# Substitutions in a minibinder against a Rep protein WH1 domain

The starting design is a 94-residue helical minibinder that rests two helices and a loop against its target, the initiator Rep protein WH1 domain-containing protein from Planomicrobium sp. MB-3u-38. All structures and binding effects described here are computed, not measured.

Target sequence: MSKHPIVIQGTSFLQAKESDLLTEKELAIVLEIVSMVDSTDEDDKDYEWSVQEWYEILGITGSNRDLQFKNIFQDLMMKIVEIPREGRGWLLTHWISSVLYSKNTETVKIGLTPELRPYFLHLKHSLKLE

Starting binder sequence: MEKEEFFNFLRSKHPELARELSELLDINVEENQEEFLEKLRKILEKIREMSDEDLEEFNRLSAGYLPEFLRRFFRRQIRRFRKRRRRRRRRRRR

Predicted complex (target, then binder):
Amino acid sequence: MSKHPIVIQGTSFLQAKESDLLTEKELAIVLEIVSMVDSTDEDDKDYEWSVQEWYEILGITGSNRDLQFKNIFQDLMMKIVEIPREGRGWLLTHWISSVLYSKNTETVKIGLTPELRPYFLHLKHSLKLE
Amino acid sequence: MEKEEFFNFLRSKHPELARELSELLDINVEENQEEFLEKLRKILEKIREMSDEDLEEFNRLSAGYLPEFLRRFFRRQIRRFRKRRRRRRRRRRR
């Protein structure tokens, strides 16, 4: 019916009335990124995994594994995130800015939108992981 | 039978953790993400209190019983908890 962004306020990211909530697999992606972020990281830090790690985490089996992987991340990247700016408007963005699959090395490099880094760190802190 | 071994270990040594983890696994993540995350926080607090021996057993016995993303997540966090314990012990020795 309508496209509504996911609005993040603190650790609560379920403000939209639409079906654009994170699936279990998408939450797994977010939690993996939370595990990797560190408060000492620079704003443009990318994070790297083997693609085999992602197949295990996401339960991807069978044929065309890289297509299955791509589709899950594409679905997450299509979800719009809204960050309110305290009376100065809003920012529309995405959970992650880029996913680079390197076939030759079988690695995946994930980039975060810089404005979302504080929210990943906040979620990490609220789960008391640091 | 391996499912029973994991929960038997937890119930005998960490009964609150066993209950909290069982409840977490029953949560519909796609409908109750905030509840899932709050329960996850409580579980992590209890895991942080476990001895190194029990943390190793947790990692070993949980394979195949937890969703893989949770198992991997807990394994990563347990590694970080134990690393911090080693640093605190080193500082106290100085």

Binder helix 3 runs from target Leu22 past a hydrophobic patch formed by Leu27, Leu31 and Leu127. The loop before it meets target Thr23, Glu24 and Leu27. Helix 5 borders the same patch and extends arginines toward target Glu32 and Glu53.

## 1. Phe36Trp and Phe73Tyr

The design with Phe36Trp and Phe73Tyr is predicted to bind more tightly than the start. In helix 3, the larger Trp36 keeps target Leu27 and also reaches Leu31, plausibly covering more of the hydrophobic patch. In helix 5, Tyr73 retains target Leu31 but gives up Leu129. Binder Glu68 also loses its like-charge approach to target Glu56. The two substitutions cannot be credited separately, and both enter the running best.

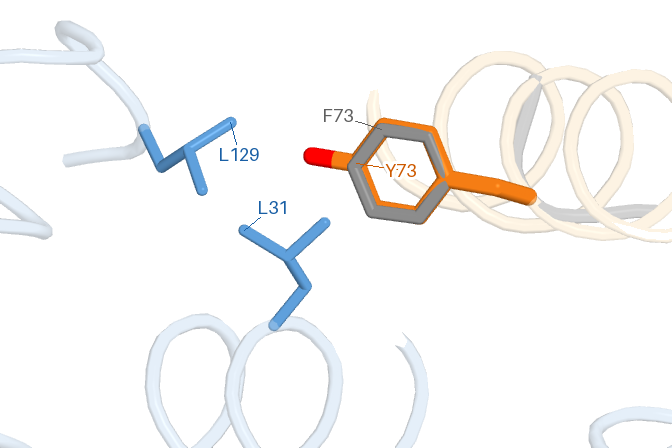
Phe73Tyr beside target Leu31 and Leu129, with the old binder overlaid on the new pose, the old side chain gray, the new one orange and target residues blue. Throughout, dashed lines are the polar contacts of just the one model drawn; the text follows the consensus of the predictions, so the two can differ.

## 2. Val29Ile and Arg72Asn

Adding Val29Ile and Arg72Asn is computed to be favorable, and both are carried forward. The loop's Val29 touched target Glu24, and the longer Ile29 adds a nonpolar contact with Leu27. In helix 5, Arg72 hydrogen-bonded to the backbone of target Glu56 and Ile57. Asn72 keeps only the Glu56 bond but also lies against that residue, so a short, neutral amide appears sufficient here.

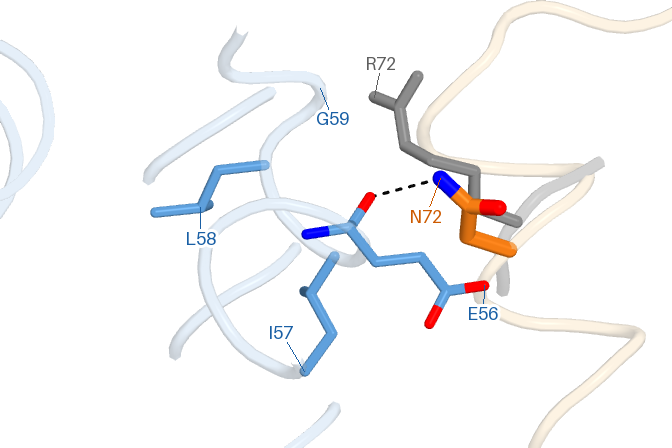
Arg72Asn with target Glu56, Ile57, Leu58 and Gly59.

## 3. Leu40Val and Arg76His

With Leu40Val and Arg76His, the design is predicted to bind much more weakly, and the running best stands. Binder Leu40 lay against target Leu31, while Arg76 formed salt bridges with target Glu32 and Glu53. The variant has no reliable docked structure. Valine's shorter reach and histidine's weak tendency to carry charge are both possible causes.

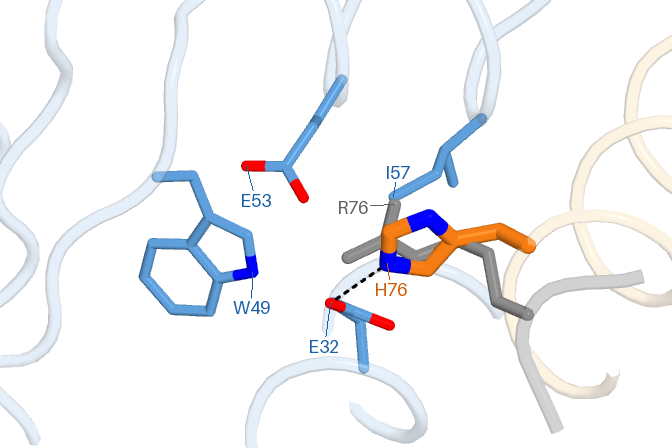
Arg76His with target Glu32, Trp49, Glu53 and Ile57.

## 4. Leu44Asn and Phe69Trp

Leu44Asn together with Phe69Trp is computed to be favorable. In helix 3, Asn44 replaces a nonpolar contact with target Leu127 by a hydrogen bond to its backbone. Binder Phe69 only leaned on target Glu24, whereas Trp69 also hydrogen-bonds to it and reaches Ala28. The indole ring supplies a donor that phenylalanine lacks, which may suit this partly polar site. This design becomes the running best.

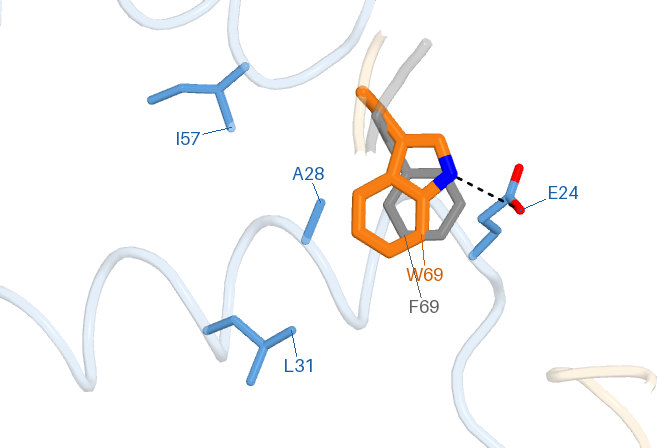
Phe69Trp with target Glu24, Ala28, Leu31 and Ile57.

## 5. Glu30Lys, Gln33Leu, Glu34Asn and Gln77Thr

The design combining Glu30Lys, Gln33Leu, Glu34Asn and Gln77Thr is predicted to bind more tightly, and all four are kept. Lys30 gives up a bond to the backbone of target Glu24 but lies along Leu21, Leu22 and Thr23. Leu33 trades glutamine's bond to the target Leu22 backbone for hydrophobic contact with Ile6 and Leu27.

Binder Glu34 only grazed target Ser12, while Asn34 hydrogen-bonds to the backbone of Pro5 and Val7. Binder Leu37 also gains target Ile8. This new hold on the target's N-terminal strand may outweigh the bond to target Ser35 that is lost with Gln77.

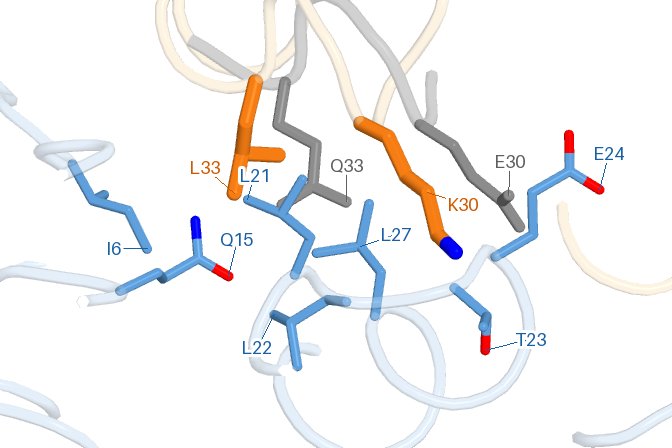
Gln33Leu and Glu30Lys with target Ile6, Gln15, Leu21, Leu22, Thr23, Glu24 and Leu27.

## 6. Lys30Leu, Asn34Tyr, Arg48His and Trp69Phe

Introducing Lys30Leu, Asn34Tyr, Arg48His and Trp69Phe is computed to be unfavorable, so none is retained. Leu30 scarcely reaches the target loop that lysine covered. Tyr34 touches target Ile8 but loses asparagine's backbone bonds. His48 keeps the bond to the target Lys128 backbone but not to Glu130, and Phe69 cannot donate to target Glu24. The cost may be spread across these sites.

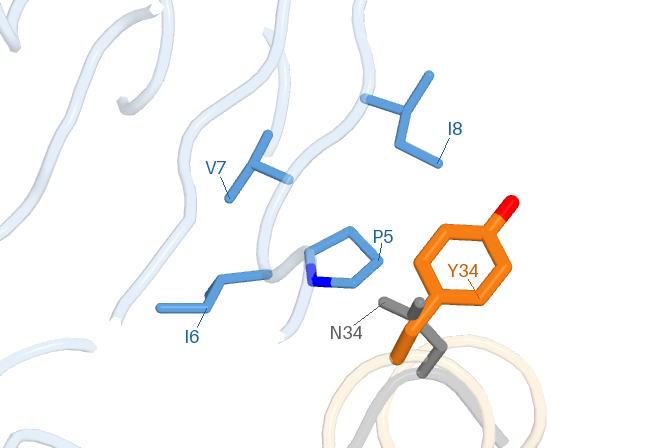
Asn34Tyr with target Pro5, Ile6, Val7 and Ile8.

## 7. Lys30Trp and Arg41Asn

Much weaker binding is predicted for Lys30Trp with Arg41Asn, and the running best is unchanged. Trp30 retains only target Leu22 from lysine's contacts. Binder Arg41 spanned target Ser126 to Lys128, whereas Asn41 meets only Leu127. Binder Leu33 loses target Leu27 and Asn34 loses its bond to target Pro5, suggesting that a bulky ring in the loop unsettles the start of helix 3.

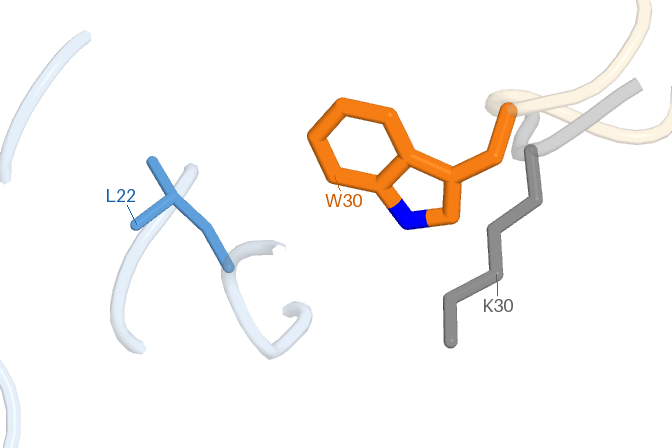
Lys30Trp beside target Leu22, with the old binder overlaid on the new pose.

## 8. Lys30Tyr and Leu40Phe

The pair Lys30Tyr and Leu40Phe is computed to be strongly unfavorable and is discarded. Tyr30 gains a bond to the backbone of target Glu18 but leaves Leu22 and Thr23. Phe40 meets target Leu31 and Leu127, as leucine did. Binder Asn34 and Leu37 lose target Ile6 and Ile8, respectively, so either ring may be displacing helix 3 from the strand.

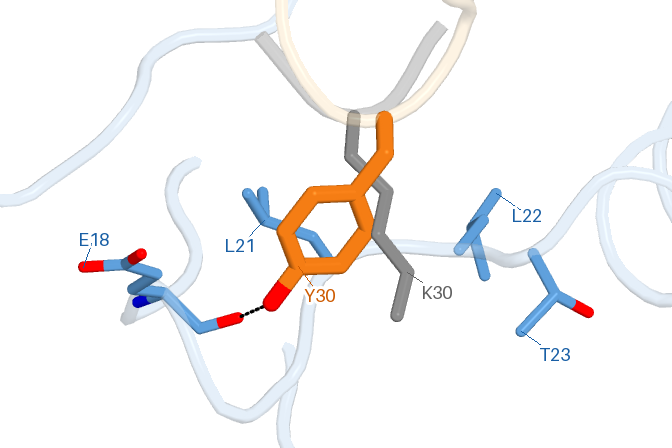
Lys30Tyr with target Glu18, Leu21, Leu22 and Thr23.

## 9. Arg41Gly and Arg48Gln

Arg41Gly with Arg48Gln leaves predicted binding about the same, and the running best stays in place. Gly41 gives up nearly all of arginine's contact with target Ser126 to Lys128. Gln48 keeps the bond to the target Lys128 backbone but drops the one to Glu130. Neither of these helix 3 arginines appears essential, although offsetting effects cannot be excluded.

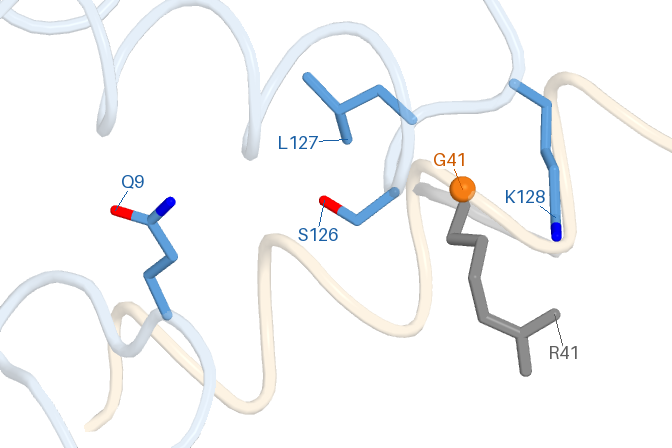
Arg41Gly with target Gln9, Ser126, Leu127 and Lys128.

## 10. Leu40Met, Arg48Asn, Arg76Gln and Arg84Tyr

A design carrying Leu40Met, Arg48Asn, Arg76Gln and Arg84Tyr is predicted to bind far more weakly and is not kept. Met40 holds target Leu127 but loses Leu31, and Asn48 has no stable partner. Neutral Gln76 stays on target Ile57 without the salt bridges to Glu32 and Glu53. Tyr84 loses arginine's bond to the target Leu129 backbone. Both hydrophobic and charged anchoring probably suffer.

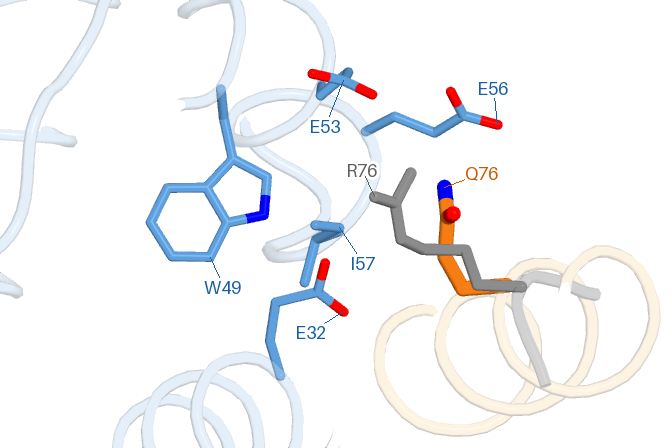
Arg76Gln with target Glu32, Trp49, Glu53, Glu56 and Ile57.

## 11. Trp36Lys, Trp69Leu, Arg76Lys and Arg80Ser

Together, Trp36Lys, Trp69Leu, Arg76Lys and Arg80Ser are computed to be highly unfavorable, and none is adopted. The variant cannot be placed on the target with confidence, so any explanation rests on the old contacts. Lys36 would bring charge to target Leu27 and Leu31, and Leu69 cannot hydrogen-bond to target Glu24. Lys76 preserves its charge, but Ser80 cannot replace arginine's salt bridge with target Glu32.

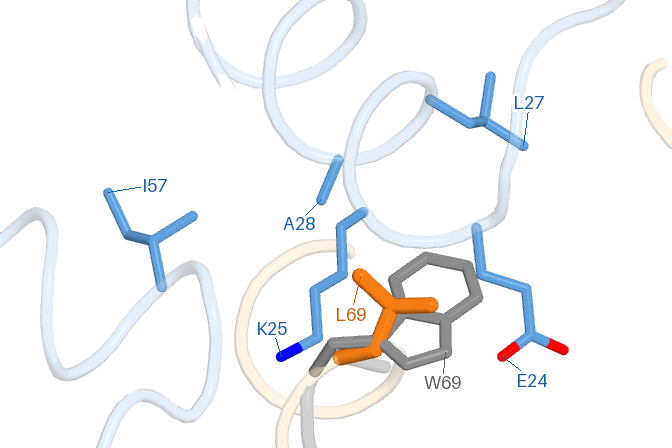
Trp69Leu with target Glu24, Lys25, Leu27, Ala28 and Ile57, the variant overlaid on the earlier design's pose.

## 12. Leu33Glu, Glu45Gly, Arg48Gln and Arg76Lys

Predicted binding is far weaker with Leu33Glu, Glu45Gly, Arg48Gln and Arg76Lys, which are all dropped. Glu33 loses leucine's close fit against target Ile6 and Leu27, and binder Lys30 slips off target Leu22 and Thr23. Gly45 only brushes target Lys128. Lys76 preserves arginine's salt bridges, and Gln48 was tolerated in design 9. Suspicion therefore falls on the charge at hydrophobic position 33, or on glycine loosening helix 3.

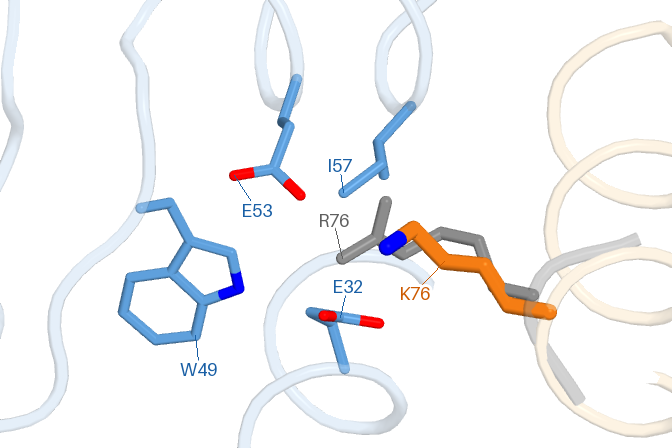
Arg76Lys with target Glu32, Trp49, Glu53 and Ile57.

## 13. Arg48Trp and Arg75Lys

The combination of Arg48Trp and Arg75Lys is computed to be unfavorable, leaving the running best as it was. Trp48 lies against target Lys128 and Leu129 but makes neither of arginine's backbone bonds. In helix 5, Lys75 fails to sustain the salt bridge with target Glu56. Added nonpolar contact apparently does not make up for these polar interactions.

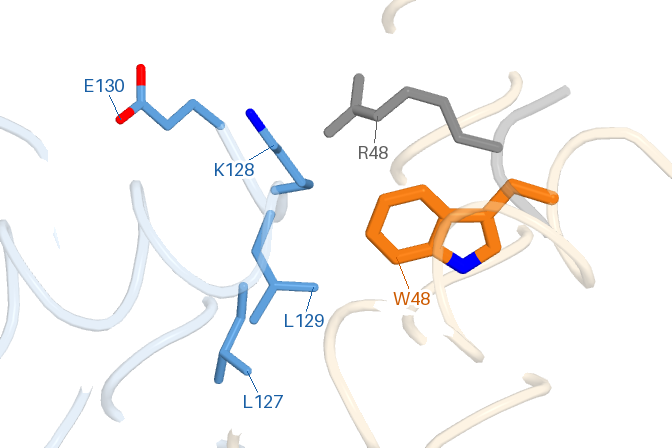
Arg48Trp with target Leu127, Lys128, Leu129 and Glu130.

## 14. Ile29Met, Leu40Pro, Asn44Gln and Arg76Asn

With Ile29Met, Leu40Pro, Asn44Gln and Arg76Asn, the design is predicted to bind much more weakly and is set aside. No dependable binding pose emerges, so the effects of Met29 and Gln44 are unclear. Proline probably distorts helix 3 where Leu40 met target Leu31 and Leu127, and Asn76 has no charge to pair with target Glu32 and Glu53.

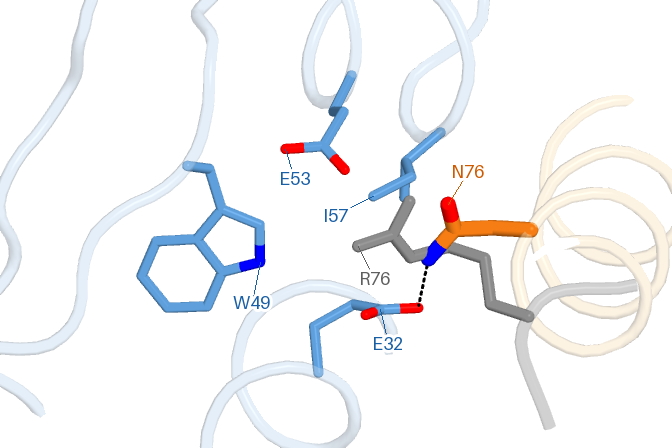
Arg76Asn with target Glu32, Trp49, Glu53 and Ile57.

## 15. Trp69Val and Arg80Phe

Trp69Val plus Arg80Phe is computed to be strongly unfavorable and is not carried forward. The small Val69 keeps target Ala28 but loses Glu24. Phe80 meets target Leu129 and Glu130 in place of arginine's salt bridge with Glu32 and hydrogen bond to Ser35. Helix 5 thus loses polar attachments at two separate sites, a likely source of the decline.

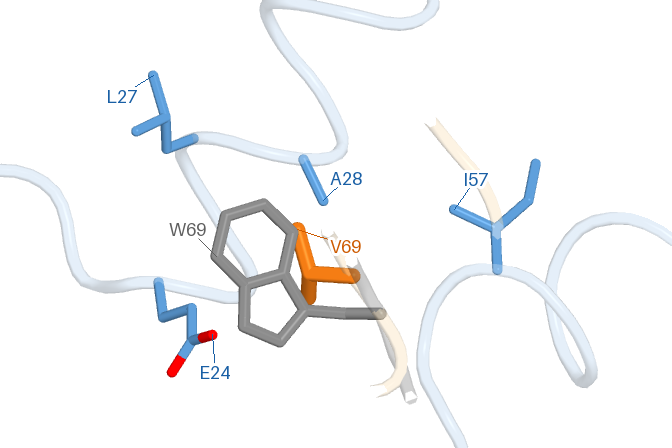
Trp69Val with target Glu24, Leu27, Ala28 and Ile57.

## 16. Asn34Glu, Trp69Phe, Asn72Arg and Tyr73Phe

Restoring starting residues through Asn34Glu, Trp69Phe, Asn72Arg and Tyr73Phe gives a design predicted to bind far more weakly, and it is not retained. Glu34 leaves the target strand for Ser12, Phe69 loses the bond to target Glu24, and Phe73 moves from target Leu31 to Leu127 and Leu129. Arg72 pairs with target Glu32 and Glu53, but binder Arg76 loses Glu53, suggesting competition between the arginines. Binder Glu68 again approaches the like charge of target Glu56.

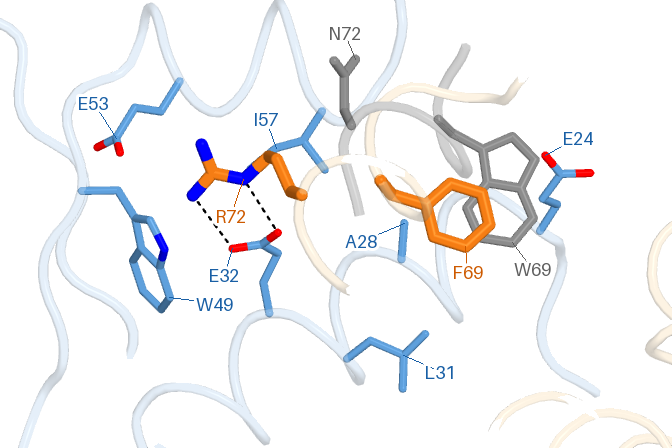
Trp69Phe and Asn72Arg with target Glu24, Ala28, Leu31, Glu32, Trp49, Glu53 and Ile57.

## The final design and what the target favors

Design 5 is the best overall. It accumulates the substitutions of designs 1, 2, 4 and 5, has a confidently modelled interface, and is predicted to bind far more tightly than the start.

Final binder sequence: MEKEEFFNFLRSKHPELARELSELLDINIKENLNEWLEKLRKINEKIREMSDEDLEEFNRLSAGYLPEWLRNYFRRTIRRFRKRRRRRRRRRRR

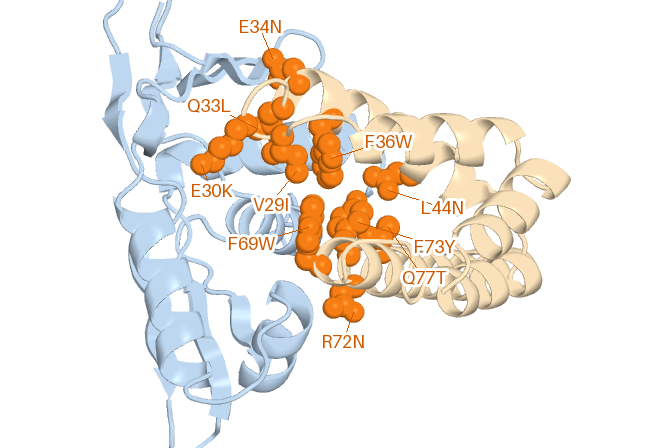
The final complex, with the target pale blue, the binder pale orange and side chains that differ from the start as orange spheres.

Because substitutions were always made in groups, preferences at single positions are inferences. The predictions favor covering target Ile6, Leu27, Leu31 and Leu127 with hydrophobic side chains: binder Ile29, Leu33, Trp36, Leu40 and Tyr73. Around this core they favor a flexible Lys30 along the target loop, asparagines at binder positions 34, 44 and 72 to bond with target backbone, and Trp69 to donate to target Glu24. Binder Arg75, Arg76 and Arg80 complement target Glu32, Glu53 and Glu56. Binder position 41 appears more tolerant, as does 48 when its bond to the target Lys128 backbone survives.

The predictions argue against aromatic rings at binder position 30, charge at 33 or 36, replacement of Leu40 or Trp69, and loss of positive charge at 76 or 80.